Mutating a minibinder against a bacterial nucleotidyltransferase family protein

A glutamine sits in the middle of this site, on a β-strand that offers a binder both backbone and side chains to hold. The target is a bacterial nucleotidyltransferase family protein, and its partner is a 65-residue minibinder. All the structures and binding effects here come from computation, not measurement.

The target sequence is: MRPLSSDLREFIHLLNTKSVKYVIVGAWALAFHGRPRYTGDLDIFIAREQDNADRLMEVIEAFGFGQSGIKRDDFLRVDHVIQLGRAPNRIDILTGISGVAFDEAWESREQGSISDVAVFVISRELLIKNKRAANRDKDQADIKLLEKTRPPRS

The starting binder is: EDFRLDVRATGNFLYVIVGPARIILIFISDDPEEDERLLQEFREEFNLTDEQFERVLAVYRRARQ

In silico complex, binder last:
Amino acid sequence: MRPLSSDLREFIHLLNTKSVKYVIVGAWALAFHGRPRYTGDLDIFIAREQDNADRLMEVIEAFGFGQSGIKRDDFLRVDHVIQLGRAPNRIDILTGISGVAFDEAWESREQGSISDVAVFVISRELLIKNKRAANRDKDQADIKLLEKTRPPRS
Amino acid sequence: EDFRLDVRATGNFLYVIVGPARIILIFISDDPEEDERLLQEFREEFNLTDEQFERVLAVYRRARQ
């Protein structure tokens, strides 16, 4: 698995320090649950709530984006993507994902580590649900991997 | 059906609203050749018309002055 860049690690650290409600989704979540592979984009699913938007603005300011034109209400828009930067350090902040509500993702979130940074990650089952709802060709391969690597029932 | 493209410069960034649901920050770097290469990738990703892309470039180039 490719390690996170220092910018991506700093951003996640700020999310944690400012107590933002978030879960990692997308390719980094797939790597967390499945087999590690190269991934470029960091996809972050956030709670669309007033206080969370305020905390996100603190993160944006601390990360050096305070003069960027991003405003608090950008994080309250329905089903939006706020994209920071470009490859290889692209961060996508998502206010919605296919098939999964934030509250259910938050309640079942897994705590782990990516590149020695503490993170909250969407559960395996909700990642599968998300990929089934998105239903792209690559998502079908991802679902098979996630089902193949599922831990045995206890 | 309307494809939205709004772009403005603020600080060292282009703040771009594109399509129905995406806000993109594009950093204005010390390397204008690399910046314009990445703007071409942005053009291709969102299938911008020549007129739309010229608006993006105009804002970008003005911000560098």
């Amino acid at each position: 698995m490719r390690p996170l860049s220092s910018d991506l690690r700093e951003f996640i650290h700020l999310l944690n320090t400012k107590s933002v409600k978030y879960v990692i989704v997308g390719a980094w979540a797939l790597a967390f649950h499945g087999r590690p592979r190269y991934t470029g984009d960091l996809d972050i699913f956030i709670a669309r709530e007033q206080d969370n938007a305020d905390r996100l603005m603190e993160v944006i300011e601390a990360f050096g984006f305070g003069q960027s034109g991003i405003k608090r209400d950008d994080f309250l828009r329905v089903d939006h993507v706020i994209q920071l930067g470009r490859a290889p350090n692209r961060i996508d902040i998502l206010t919605g994902i296919s098939g999964v509500a934030f509250d259910e993702a938050w309640e079942s979130r897994e705590q782990g580590s990516i590149s020695d940074v503490a993170v909250f990650v969407i559960s395996r089952e909700l990642l599968i649900k998300n990929k089934r709802a998105a239903n792209r060709d690559k998502d079908q391969a991802d679902i098979k991997l996630l089902e193949k690597t599922r831990p045995p029932r206890s | 059906e309307d494809f939205r493209l709004d772009v403005r410069a603020t600080g060292n960034f282009l703040y771009v609203i594109v399509g129905p649901a995406r806000i993109i920050l594009i950093f204005i770097s010390d390397d204008p050749e690399e910046d314009e290469r990445l703007l071409q990738e942005f053009r291709e990703e969102f299938n911008l018309t020549d007129e739309q892309f010229e608006r993006v470039l105009a804002v970008y180039r003005r911000a560098r002055q």

The binder's third strand pairs with the target's strand, making backbone hydrogen bonds to that glutamine, Gln83, and to Val81. Its first two strands meet the target loop from Phe65 to Ile70, and its first helix reaches target Arg86 and Arg90. Each mutant is made from the working design, the best so far, and compared with it.

According to the prediction, the S29E mutant binds far worse than the starting binder. Ser29, in a binder loop, only grazes target Arg86. A glutamate might seem a natural partner for that arginine, yet the mutant cannot be placed reliably on the target. So slight an original contact does not explain the loss.

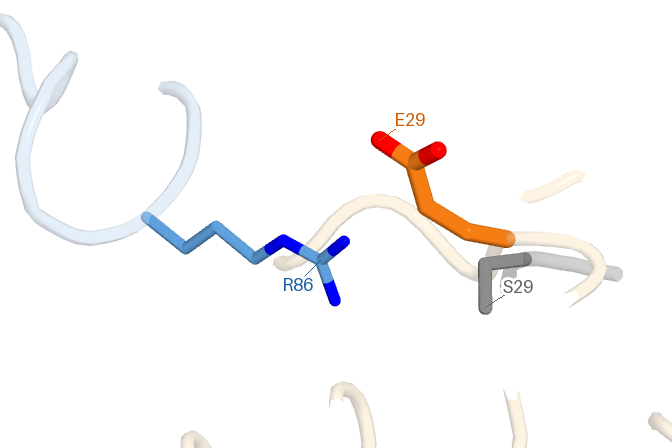
S29E beside target Arg86, with the old side chain in gray, the new one in orange and the target in blue. Dashes in these pictures mark polar contacts in a single prediction; some don't hold up in repeat predictions, and the text doesn't count them.

The thing to know about G11S with A21M is that the pair greatly weakens the predicted interaction. Both are binder loop positions: Gly11 makes a backbone hydrogen bond with target Gln67, while Ala21 makes one with Val81 and rests against His80. No dependable complex emerges. The first loop may need glycine's flexibility, or methionine may crowd the second.

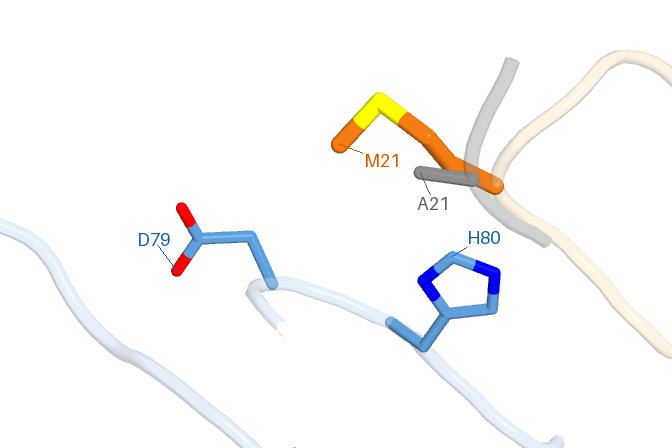
A21M with target Asp79 and His80.

For the I24F mutant, the modelled interface binds far worse. Binder Ile24 lies in the pairing strand, against target Gln83. Phenylalanine replaces a β-branched side chain, well suited to a strand, with a large ring. Its placement is uncertain, but it may be too bulky to let the strands close.

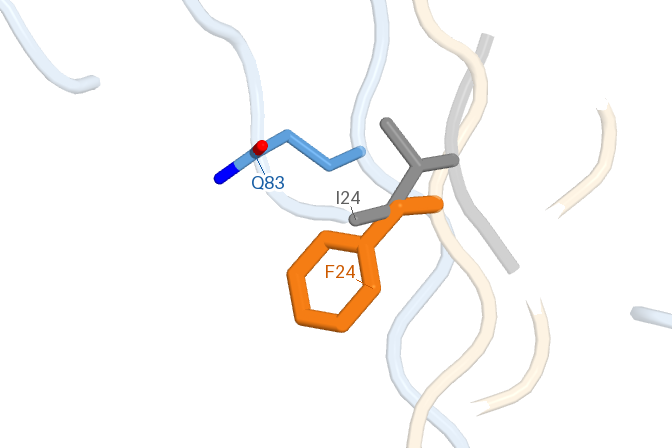
I24F with target Gln83.

Incorporating A21L and R22M is expected to reduce affinity sharply. Next to Ala21, binder Arg22 lies against target Val81, hydrogen-bonds to Gln83 and forms a salt bridge with Asp92, though it also sits near the like charge of Arg90. Methionine would relieve that repulsion but forfeit the polar bonds. This may be why the binding mode becomes unclear, although the larger leucine could also contribute.

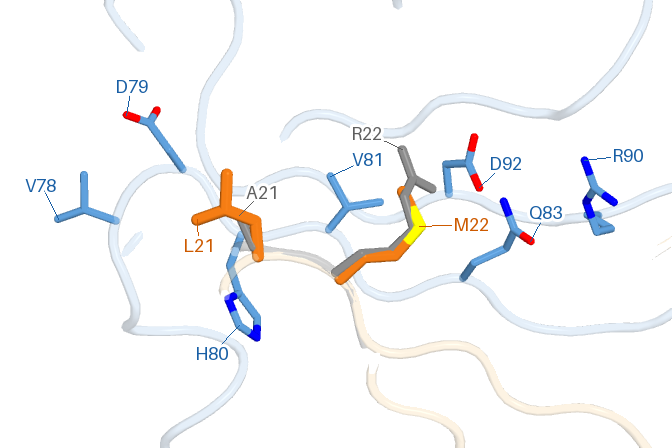
A21L and R22M among target His80, Val81, Gln83, Arg90 and Asp92.

The prediction has I23M binding far worse than the working design. Binder Ile23 is central to the strand pairing, with its backbone bonded to target Val81 and Gln83 and its side chain against Asp74 and Ile82. The mutant finds no convincing fit. Methionine is hydrophobic too, but it is flexible and unbranched, and probably supports the strand less well.

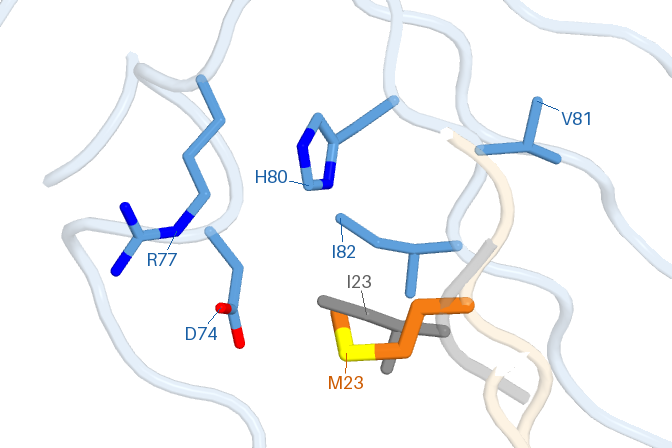
I23M among target Asp74, Arg77, His80, Val81 and Ile82.

The point about T10D is that it severely weakens the computed interaction. Thr10, on the binder's first strand, hydrogen-bonds to the backbone of target Gln67 and touches Ser68. Aspartate trades the hydroxyl for a charged group that cannot donate a hydrogen bond, a plausible reason why no well-defined complex results.

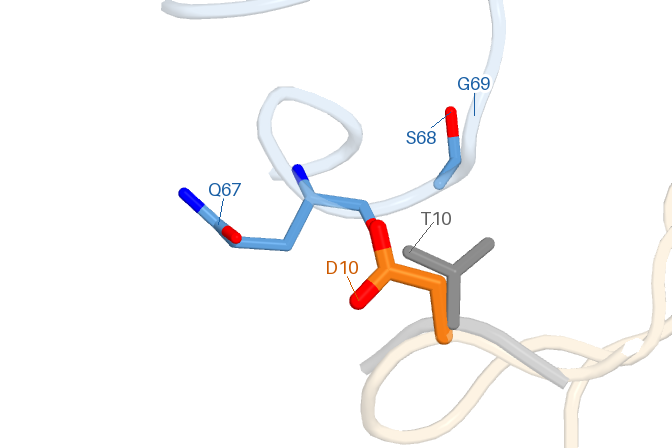
T10D laid onto the earlier design's pose, beside target Gln67, Ser68 and Gly69.

For T10L, predicted binding is also far worse. Leucine carries no charge, but its side chain cannot bond to the backbone of target Gln67, and the binder's position is again uncertain. Taken together, the two substitutions suggest that threonine's hydroxyl, its compact branched shape, or both matter here.

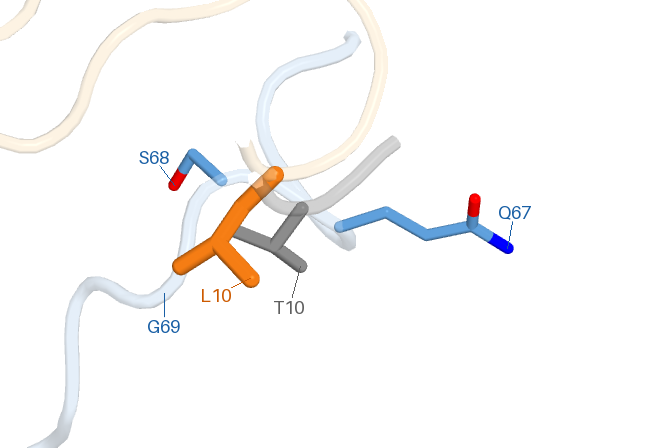
T10L beside target Gln67, Ser68 and Gly69.

Introducing I23Y with L25M is predicted to cost a great deal of affinity. Both lie on the binder's pairing strand, where Ile23 meets target Asp74 and Ile82, and Leu25 nestles among Phe65, Ser68, Ile70 and Leu84. There is no trustworthy structure to inspect. Longer side chains may overfill this surface, but neither mutation can be singled out.

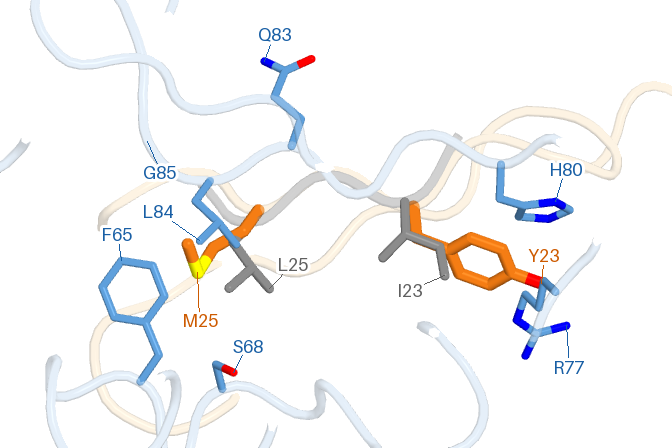
I23Y and L25M laid onto the earlier design's pose, with target Phe65, Ser68, Arg77, His80 and Leu84.

By the prediction, the mutant carrying Y15T and A21S binds far worse. Tyr15, on the binder's second strand, lies over target Gly69 and Ile70 and hydrogen-bonds to Asp74. Threonine keeps a hydroxyl but probably cannot reach as far. The complex is poorly defined, and any effect of the serine near target His80 cannot be separated out.

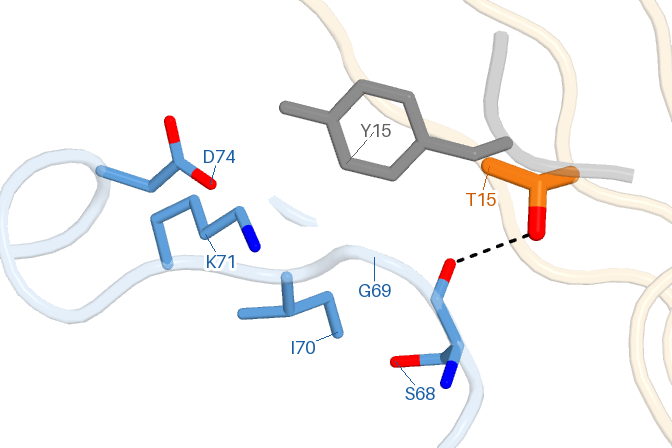
Y15T with target Gly69, Ile70, Lys71 and Asp74.

What matters about Y15L is that it weakens the predicted interaction. Leucine could preserve some of the tyrosine's packing against target Gly69 and Ile70, perhaps why the loss is less severe, but it has no hydroxyl for Asp74. That reading is tentative, since this mutant also lacks a reliable placement.

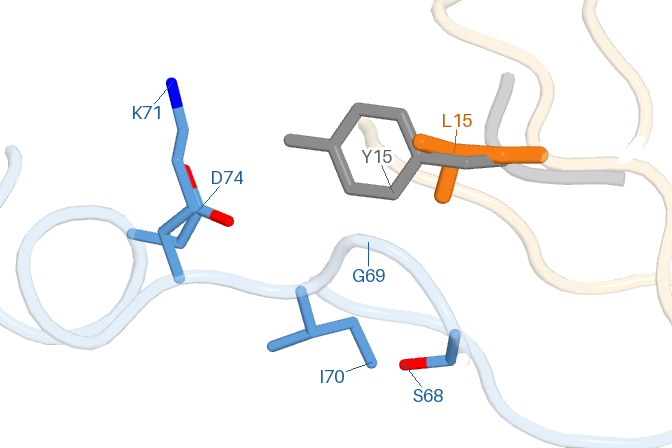
Y15L with target Gly69, Ile70, Lys71 and Asp74.

For the F13L mutant, the computed interface binds far worse. Phe13, on the binder's second strand, rests against target Phe65 and Ser68. With leucine there, no clear binding mode remains. Hydrophobicity alone seems insufficient, and the broad aromatic ring may be what suits the target's own phenylalanine.

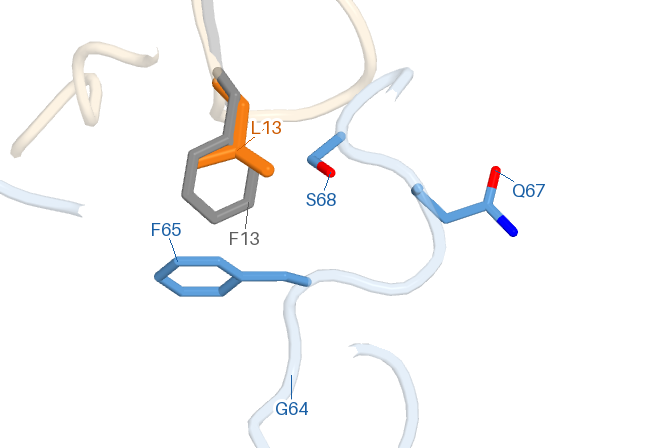
F13L laid onto the earlier design's pose, near target Gly64, Phe65, Gln67 and Ser68.

Incorporating L25G is expected to reduce affinity drastically. Glycine removes the binder side chain that fills the patch formed by target Phe65, Ser68, Ile70 and Leu84. It probably also loosens the backbone that pairs with target Gln83. Either effect could explain why the model cannot settle on a complex.

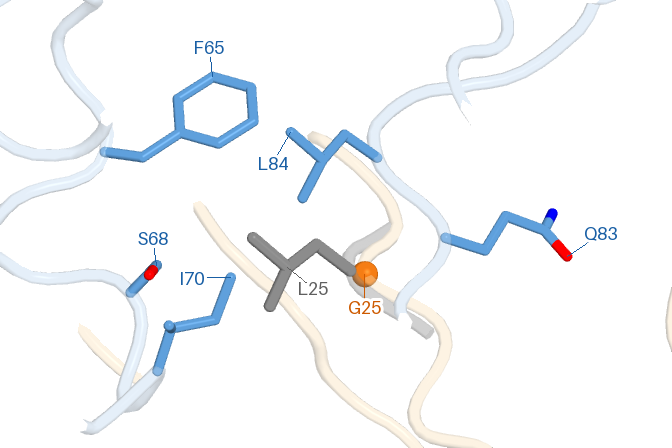
L25G laid onto the earlier design's pose, among target Phe65, Ser68, Ile70, Gln83 and Leu84.

According to the prediction, S29A binds worse than the working design, which is still the starting binder. Alanine brushes target Arg86 just as serine does. Elsewhere, binder Thr10 gains contact with target Gly69, and binder Ile23 with target His80. These contacts do not account for the loss; serine may help shape the binder's own loop.

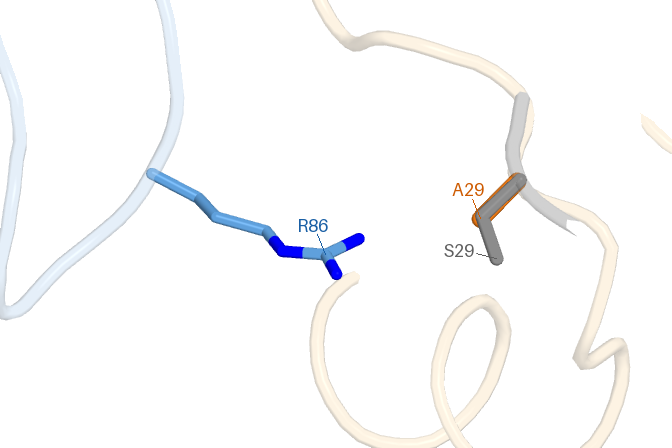
S29A beside target Arg86.

The thing to know about A21N is that it strengthens the predicted interaction. Asparagine keeps this binder loop's contact with target His80 and its backbone bond to Val81, and adds a hydrogen bond to the backbone of Asp79. A short amide is well suited to an exposed peptide group. Binder Thr10 and Ile23 also pick up target Gly69 and His80, respectively, but they do so in S29A too, so the new hydrogen bond is the likelier cause. A21N joins the working design.

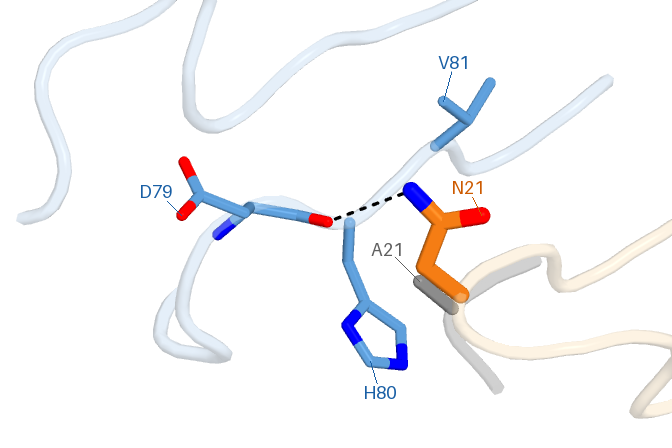
A21N with target Asp79, His80 and Val81.

For I23E, modelled binding is far worse. In the working design, binder Ile23 touches target Asp74, Arg77, His80 and Ile82. Glutamate might in principle pair with the arginine, but it would bring a charge close to the aspartate and the hydrophobic isoleucine, and no credible complex appears. As with methionine, losing the branched hydrocarbon shape may be the underlying problem.

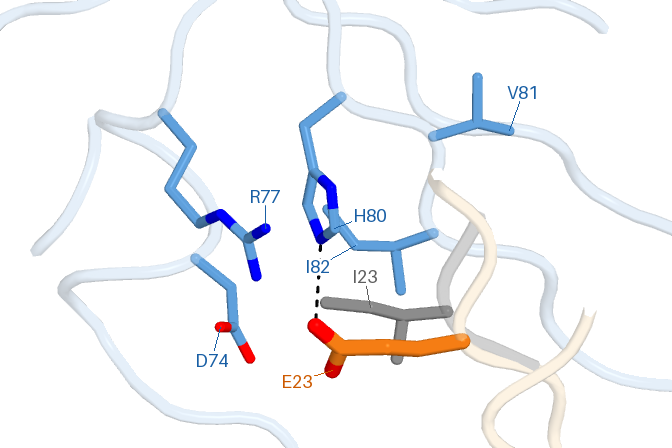
I23E among target Asp74, Arg77, His80, Val81 and Ile82.

Incorporating I24V is predicted to boost affinity. The binder's valine lies against target Gln83 just as isoleucine does, so the contacts offer no explanation. Valine keeps the β-branch and is one carbon smaller; given the result with phenylalanine, a compact residue may sit more comfortably here. I24V is carried forward alongside A21N.

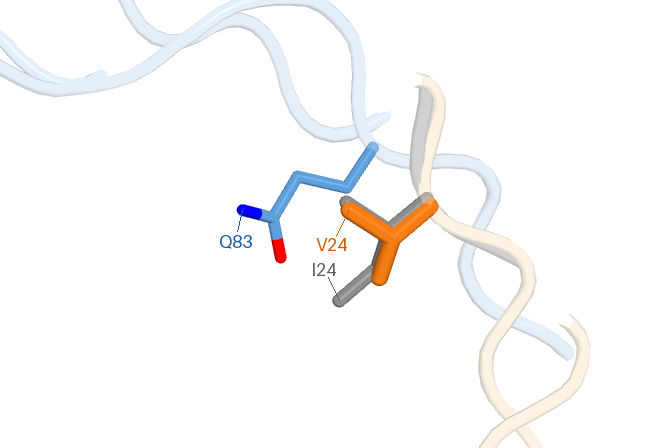
I24V with target Gln83.

The prediction has Y15G with P20T binding far worse than the working design. Binder Tyr15 covers target Gly69, Ile70 and Asp74 and hydrogen-bonds to the last, whereas binder Pro20, in a loop, only skims target His80. The mutant's placement is unresolved. Losing the tyrosine fits the earlier results at that position, though losing proline's rigidity may hurt as well.

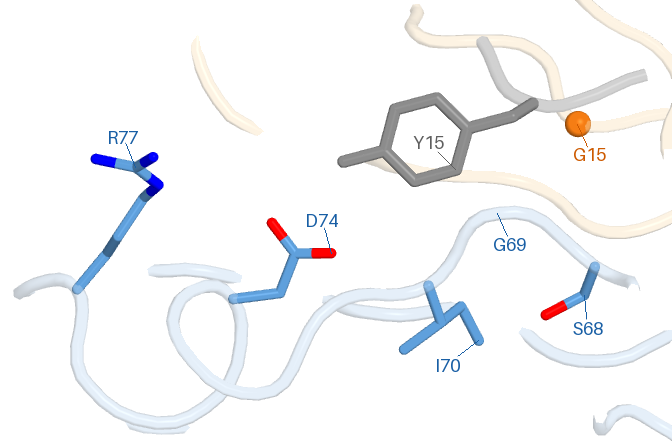
Y15G with target Gly69, Ile70, Asp74 and Arg77.

The point about L25I with L38T is that together they strengthen the computed interaction. Binder Ile25 retains the contacts with target Phe65, Ser68, Ile70 and Leu84 and the backbone bond to Gln83, while adding a strand-favoring β-branch. On the binder's first helix, Thr38 still leans on target Arg86 and now hydrogen-bonds to it, which leucine's side chain cannot do. Binder Glu34 gains a salt bridge to the same arginine, binder Phe13 reaches target Gln67, and binder Thr10 loses touch with target Gly69. A steadier strand, a more polar setting for the arginine, or both could be responsible. Both mutations are kept.

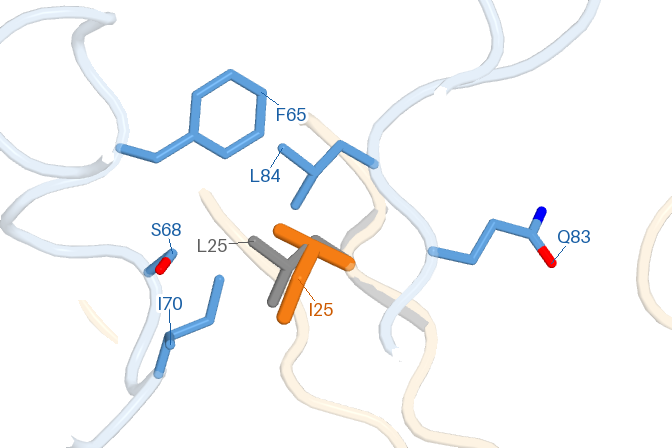
L25I among target Phe65, Ser68, Ile70, Gln83 and Leu84.

The best design overall carries A21N, I24V, L25I and L38T. It is predicted to bind far better than the starting binder, and its interface is modelled with confidence.

Its sequence is: EDFRLDVRATGNFLYVIVGPNRIVIIFISDDPEEDERTLQEFREEFNLTDEQFERVLAVYRRARQ

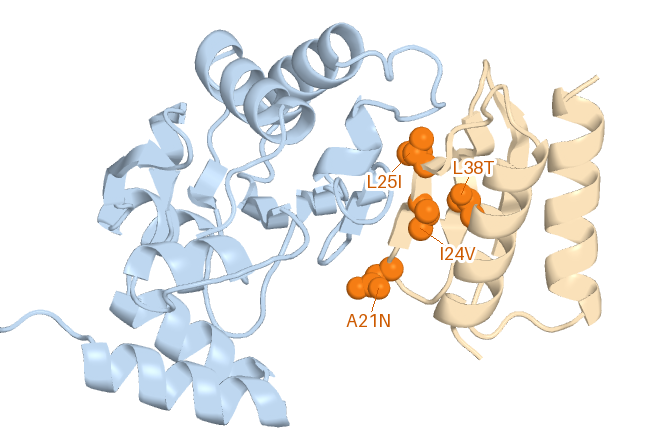
The whole final complex, with the target in pale blue, the binder in pale orange and the side chains that differ from the start as orange spheres.

The predictions favor a binder that pairs a strand with target Val81 and Gln83 and lines it with β-branched hydrophobic residues: Ile23, a compact Val24, and Ile25 facing the target's hydrophobic patch, where leucine also fits. Leading into that strand, binder Asn21 reaches the backbone of target Asp79, and binder Arg22 pairs with target Asp92. On the neighboring strands, they favor Thr10 for the backbone of target Gln67, an aromatic Phe13 for target Phe65, and Tyr15 with the length and hydroxyl to reach target Asp74. The binder's helix offers polar partners to the target's arginines, with Glu34, Thr38 and Glu41 around Arg86, and Glu45 against Arg90.

The predictions argue against long, bulky or charged side chains at binder positions 23 and 24, against stripping the side chain from position 25, and against replacing Thr10, Phe13 or Tyr15. They also favor keeping binder Ser29, little as it touches the target. The predicted gains come from modest substitutions that preserve the strand pairing and, at its edges, add hydrogen bonds.